The target is a bacterial GIY-YIG domain-containing protein: MGKTYFVYILASRKYGALYIGVTNDLVGRVYTHREELVRGQTSRYHIHSLVYFEVFEDIDEAILREKRLKKWRRAWKIELIEQGNPEWTDLYPELAAHW

The starting binder is a nanobody (VHH) of 126 residues: EVQLVESGGGVVQPGGSLRLSCAASGFTIEGKEIYWYRQAAGIERELIASIGRDDEIDYVKSVKGRFTISRDNSENTMYLQMNSLRAEDTGLYYCAKRRRVNTIEDLLSGPDSHYWGQGTLVTVSS

Residues are numbered sequentially along each chain, without an antibody numbering scheme. All structures and binding effects here are computed predictions, not measurements.

The site spans helices and strands. On the helical side, the target's Arg65, Arg68 and Lys71 face acidic residues of the binder's CDR1 and CDR2, and CDR2 also rests against target Trp72 and Trp76. Target Glu61 accepts hydrogen bonds from binder Tyr37 and His114. CDR3 covers the target strand running from Tyr52 to Phe56 and reaches a largely hydrophobic patch that includes Phe6, Leu95 and Trp99.

## Variant 1: R53N

The binder bearing R53N is predicted to engage the target less tightly than the starting design, which remains the template, meaning the best design so far. In CDR2, Arg53 lies against target Trp72 and Trp76 and forms a salt bridge with Glu79. Asparagine keeps only the Trp72 contact, suggesting that the position benefits from arginine's reach and positive charge.

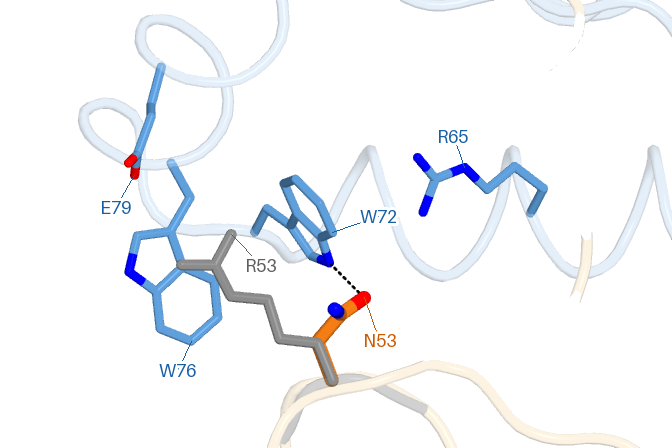
R53N is shown near target Trp72, Trp76 and Glu79, with the old side chain gray, the new one orange and target residues blue. In every panel, a dashed line is a polar contact in that particular model; some don't hold up in repeat predictions, and the text doesn't count them.

## Variant 2: S113Y

Computational assessment of S113Y against the target places it above the template. Ser113 in CDR3 has no lasting contact with the target, whereas tyrosine lies across target Val55, Phe56 and Glu57. Binder Arg98 also gains a salt bridge with target Glu61. The ring probably helps by covering strand surface that serine cannot reach. S113Y is carried forward.

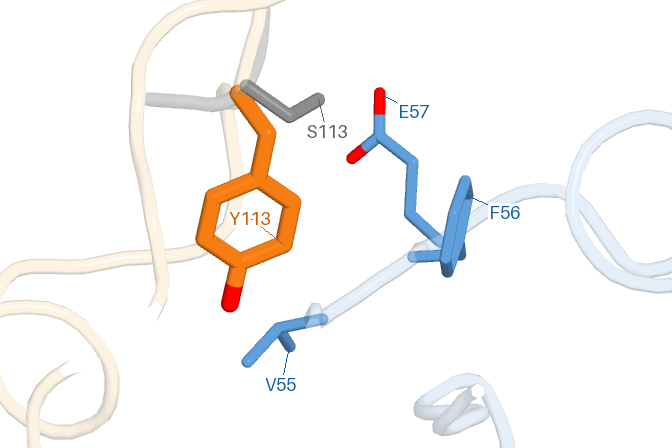
S113Y is shown with target Val55, Phe56 and Glu57.

## Variant 3: S50D

The S50D variant is expected to bind less strongly than the template and is set aside. Ser50 in CDR2 hydrogen-bonds to target Arg68 through both backbone and side chain. Aspartate replaces these bonds with a salt bridge, while binder Glu33 and Leu47 lose their packing against target Arg65 and Asp60, respectively. A complementary charge apparently does not make up for the fit of the small hydroxyl.

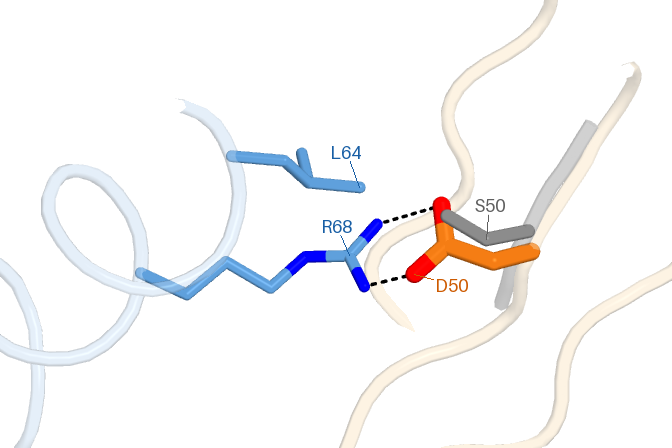
S50D is shown beside target Leu64 and Arg68.

## Variant 4: G52S

The G52S variant is one to drop, with poorer predicted binding. Gly52 in CDR2 only grazes target Arg68. Serine presses against it, but the backbone hydrogen bond from binder Glu56 to that arginine disappears, as does the contact of binder Leu47 with target Asp60. Even a small side chain may crowd the arrangement around the arginine.

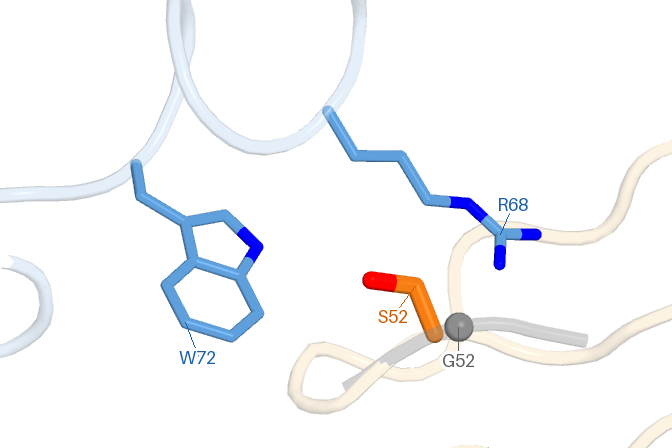
G52S is shown with target Arg68 and Trp72.

## Variant 5: Y35M and S50N

With Y35M and S50N, the modelled binder associates with the target less readily than the template, so neither is kept. Methionine at CDR1 position 35 contacts target Glu61 as tyrosine does. Binder Asn50 preserves the hydrogen bonds to target Arg68 and adds packing against it and Leu64.

The losses lie elsewhere: binder Glu33 and Leu47 give up packing against target Arg65 and Asp60, and binder Arg98 loses its hydrogen bond to the target's Val55 backbone. Arg98 gains a salt bridge with target Glu54 but approaches the like-charged Arg65. These shifts may explain the result, though neither mutation can be singled out.

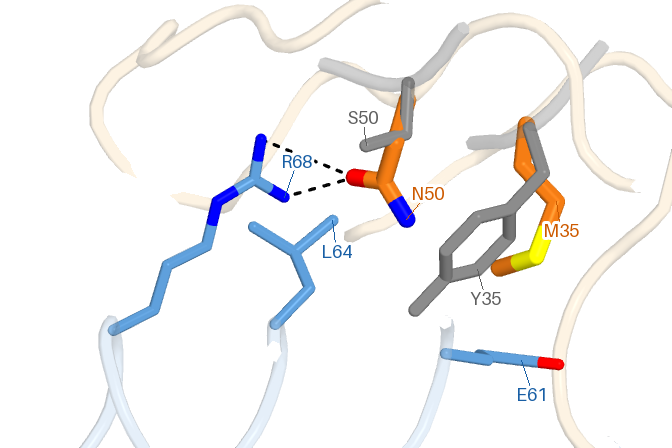
Y35M and S50N are shown with target Glu61, Leu64 and Arg68.

## Variant 6: E33D and R98L

Once E33D and R98L are in place, the binder is predicted to bind about as before, and the template stands. Aspartate at CDR1 position 33 retains the salt bridges to target Arg65 and Arg68. In CDR3, Leu98 rests on target Glu54 and Phe56, giving up arginine's bonds to Glu61 and the Val55 backbone. Some neighbouring CDR3 contacts also lapse. In this pairing, at least, the charge at binder position 98 appears dispensable.

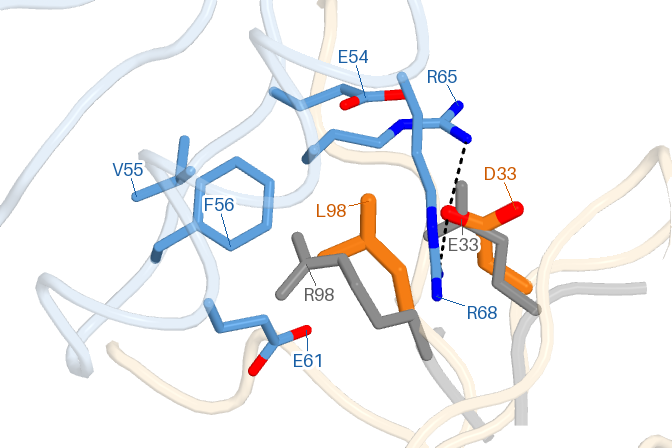
E33D and R98L are shown with target Glu54, Val55, Phe56, Glu61, Arg65 and Arg68.

## Variant 7: N102F and P111H

The binder bearing N102F and P111H, both in CDR3, is expected to engage the target about as tightly as the template, which is retained. Position 102 moves from target Tyr52 to Gln83 and Gly84, and position 111 loses a glancing contact with target Glu57. Binder Val101 and Leu107 part from target Val55 and Phe6, respectively. The new packing may simply offset what is lost.

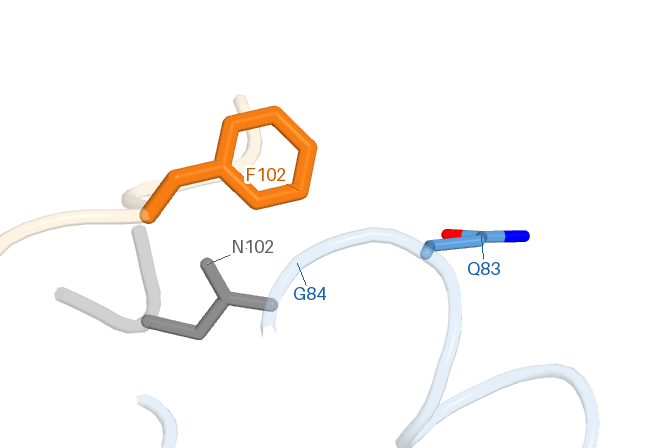
N102F is shown near target Gln83 and Gly84, with the old binder superimposed on the new pose.

## Variant 8: T103F

Modelling T103F against the target puts it roughly level with the template, and it is not taken up. Thr103 in CDR3 only brushes target Phe53, and phenylalanine merely skims Phe53, Gly84 and Leu91. Binder Val101 and Tyr113 lose contact with target Val55 and Phe56, respectively. The larger ring seems to find no snug place to bury itself.

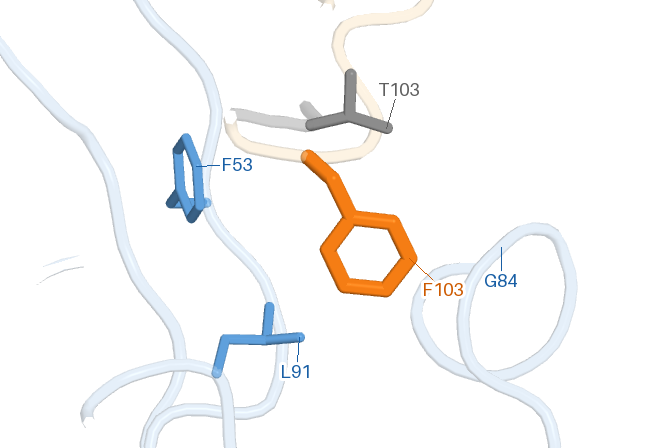
T103F is shown with target Phe53, Gly84 and Leu91.

## Variant 9: D112P

The D112P variant is a keeper: it is predicted to bind better and becomes the template. Neither residue at this CDR3 position makes a persistent target contact. Binder Tyr37 gains packing against target Asp58, and binder Arg98 switches its salt bridge from target Glu61 to Glu54 while nearing Arg65. The hydrogen bonds to the target's Val55 backbone are lost. These mixed changes do not explain the gain, although proline may help by restricting the loop's flexibility.

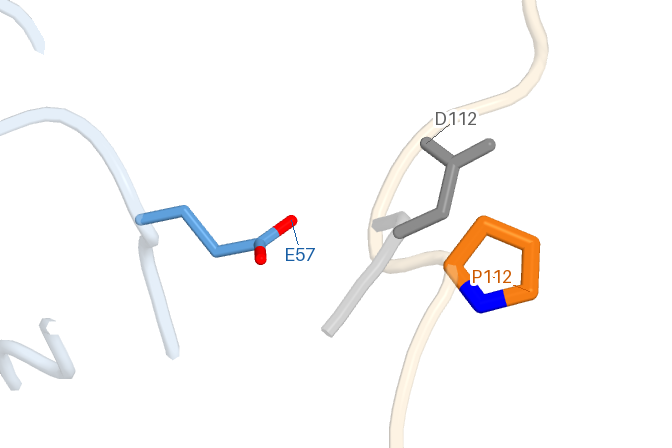
D112P is shown with target Glu57.

## Variant 10: S50W and N102M

With S50W and N102M, the binder is predicted to associate far less readily than the template, and both are discarded. Binder Trp50 lies against target Leu64, Arg65 and Arg68 but forfeits serine's hydrogen bonds to Arg68. Binder Met102 keeps the contact with target Tyr52 and adds Gly84. Although binder Tyr35 gains a hydrogen bond to target Glu61, framework Tyr37 and Leu47 separate from target Asp58 and Asp60. Bulk at position 50 is the likelier cause, given the earlier substitutions there, but it is not isolated.

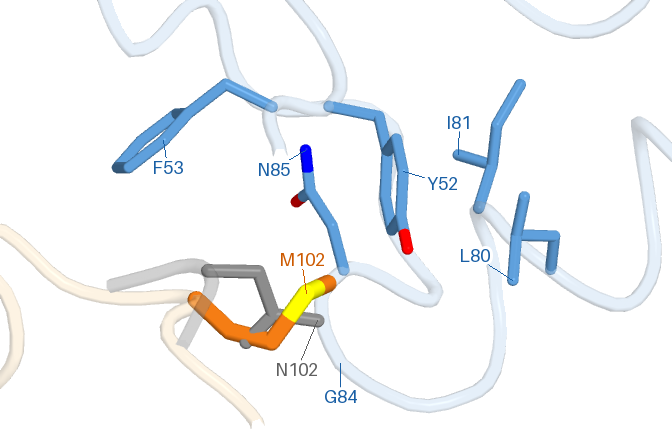
N102M is shown with target residues including Tyr52, Phe53 and Gly84.

## Variant 11: G31L and E56D

Once G31L and E56D are introduced, the modelled binder holds the target more tightly, and both join the template. CDR1 position 31 has no stable target contact before or after. In the preceding template, CDR2 Glu56 packs against target Arg68 and hydrogen-bonds to it through its own backbone. Aspartate keeps these contacts and adds salt bridges to target Arg68 and Lys71.

Meanwhile binder Asp58 loses its bridge to Arg68, binder Tyr37 leaves the target's Asp58, and binder Arg98 regains its bridge to target Glu61. The shorter acid plausibly sits better between the basic side chains, but a contribution from G31L cannot be excluded.

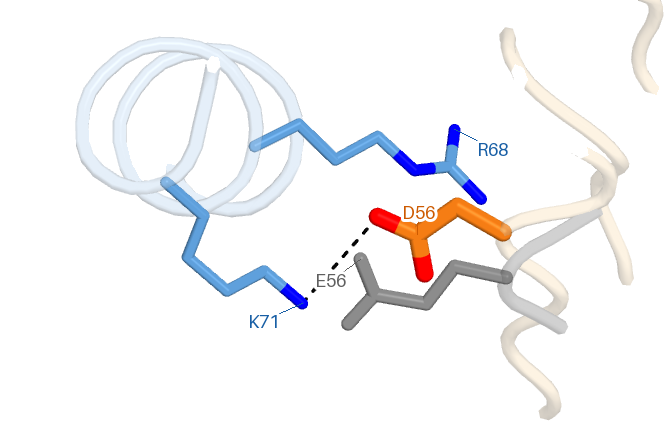
E56D is shown beside target Arg68 and Lys71.

## Variant 12: R98P and Y113P

The binder bearing R98P and Y113P is predicted to engage the target less tightly than the template, which stays unchanged. Binder Arg98 bridges to target Glu54 and Glu61 and lies against Phe56 and Arg65, while binder Tyr113 covers target Val55 and Glu57. Neither proline maintains a target contact. New salt bridges from binder Asp58 to target Lys67 and from binder Arg100 to target Glu54 apparently fail to compensate. The cost cannot be divided between the mutations.

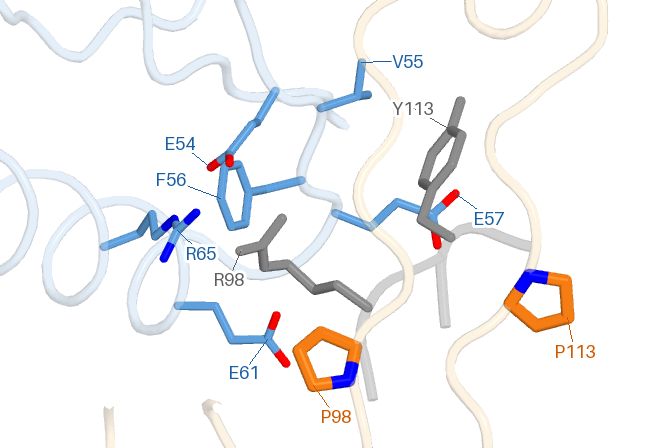
R98P and Y113P are shown with target Glu54 through Glu57, Glu61 and Arg65.

## Variant 13: E33D

Computed binding places E33D alone about level with the template, so glutamate stays. The shorter acid keeps the salt bridges to target Arg65 and Arg68 and shifts its packing from the former to the latter. Binder Arg98 gains packing against target Glu54 but loses its Glu61 bridge and Arg65 packing. Either acid seems able to serve this basic patch.

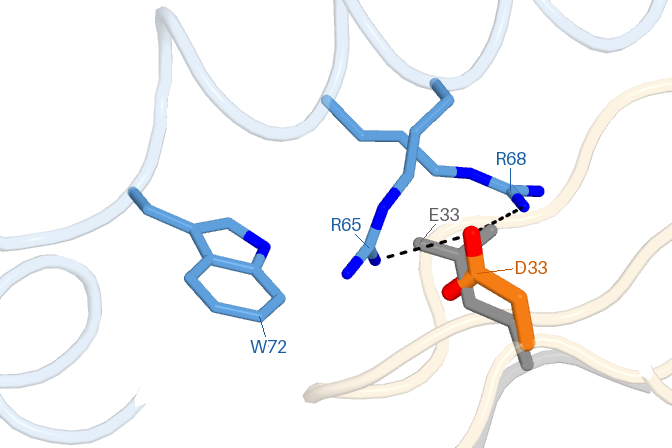
E33D is shown with target Arg65, Arg68 and Trp72.

## Variant 14: I104V

The I104V variant is expected to bind about as strongly as the template and is not carried forward. Both side chains at this CDR3 position nestle against target Glu94 and Leu95, and no other contact changes. Isoleucine's extra carbon appears to add little.

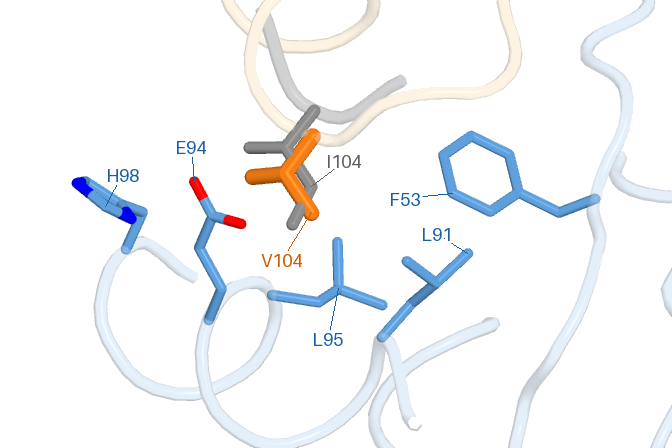
I104V is shown with target Phe53, Leu91, Glu94, Leu95 and His98.

## Variant 15: E33D and D58T

The variant with E33D and D58T brings no clear predicted gain or loss, leaving the template as it is. Binder Asp33 and Arg98 behave as they do with E33D alone. In CDR2, Thr58 leans on target Leu64 just as aspartate does. Binder Asp58 has no salt bridge in this template, which may be why its charge is not missed.

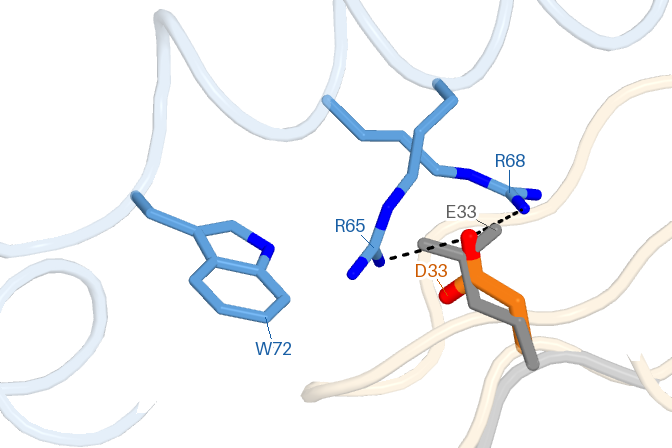
The E33D mutation of this pair is shown near target Arg65, Arg68 and Trp72.

## Variant 16: R100L and Y113P

With R100L and Y113P, the modelled binder associates less readily than the template, and neither is retained. Arg100 in CDR3 rests on target Gln83 and hydrogen-bonds to its backbone, whereas leucine contacts target Glu54 instead. Binder Pro113 again gives up tyrosine's packing. Binder Val101 recovers its backbone bond to target Val55, but target Glu61 loses its packing with binder Leu47 and its bridge to Arg98. Both variants containing Y113P fare worse, which points to the missing tyrosine without clearing R100L.

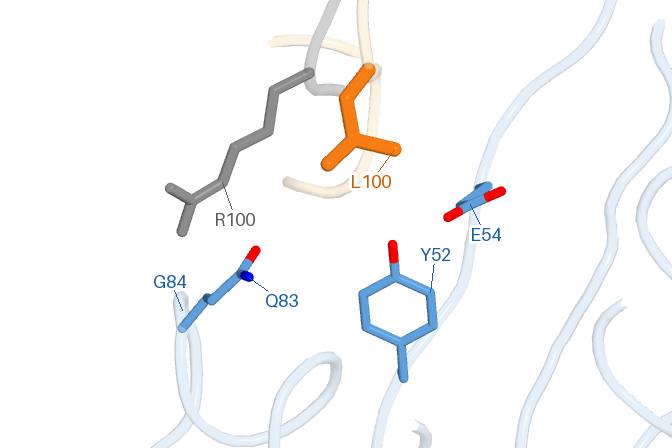
R100L is shown with target Tyr52, Glu54, Gln83 and Gly84.

## Variant 17: D58T

Once D58T is made alone, the binder is predicted to bind much as before, and the template is kept. Threonine preserves the contact with target Leu64 and adds a hydrogen bond to Arg68. That arginine already has several binder partners, so another may offer little.

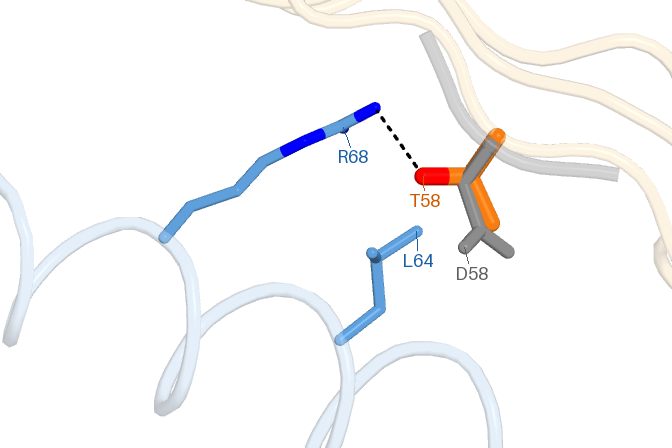
D58T is shown beside target Leu64 and Arg68.

## The resulting design

The best design carries G31L, E56D, D112P and S113Y. It is predicted to bind far better than the starting nanobody, with moderate confidence in the modelled interface.

Its sequence is: EVQLVESGGGVVQPGGSLRLSCAASGFTIELKEIYWYRQAAGIERELIASIGRDDDIDYVKSVKGRFTISRDNSENTMYLQMNSLRAEDTGLYYCAKRRRVNTIEDLLSGPPYHYWGQGTLVTVSS

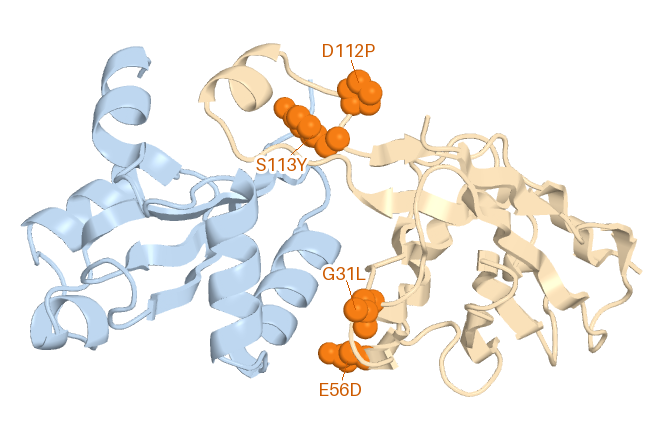
The whole final complex is shown with the target pale blue, the binder pale orange and side chains that differ from the start as orange spheres.

## What this target wants

On the helical side, the predictions favor acids facing target Arg65, Arg68 and Lys71: either acid at binder position 33, and aspartate at 56, tested only alongside Leu31. They also favor small residues beside Arg68, namely binder Ser50 and Gly52, and a long, positive Arg53 reaching target Trp72, Trp76 and Glu79. Binder Tyr37, Leu47 and His114 surround target Glu61, though no mutation tests them.

In CDR3, the predictions favor tyrosine at 113 over the target strand, preceded by proline at 112. Binder Val101, Ile104, Leu107 and Leu108 supply hydrophobic contact, and valine serves about equally at 104. Threonine at binder position 58 is tolerated, as is leucine at 98 alongside E33D, while the variants with phenylalanine at 102 or 103 show no advantage. The changes to avoid, on these predictions, are enlarging binder residues 50 or 52, shortening Arg53 to asparagine, and combinations that put proline in place of Tyr113.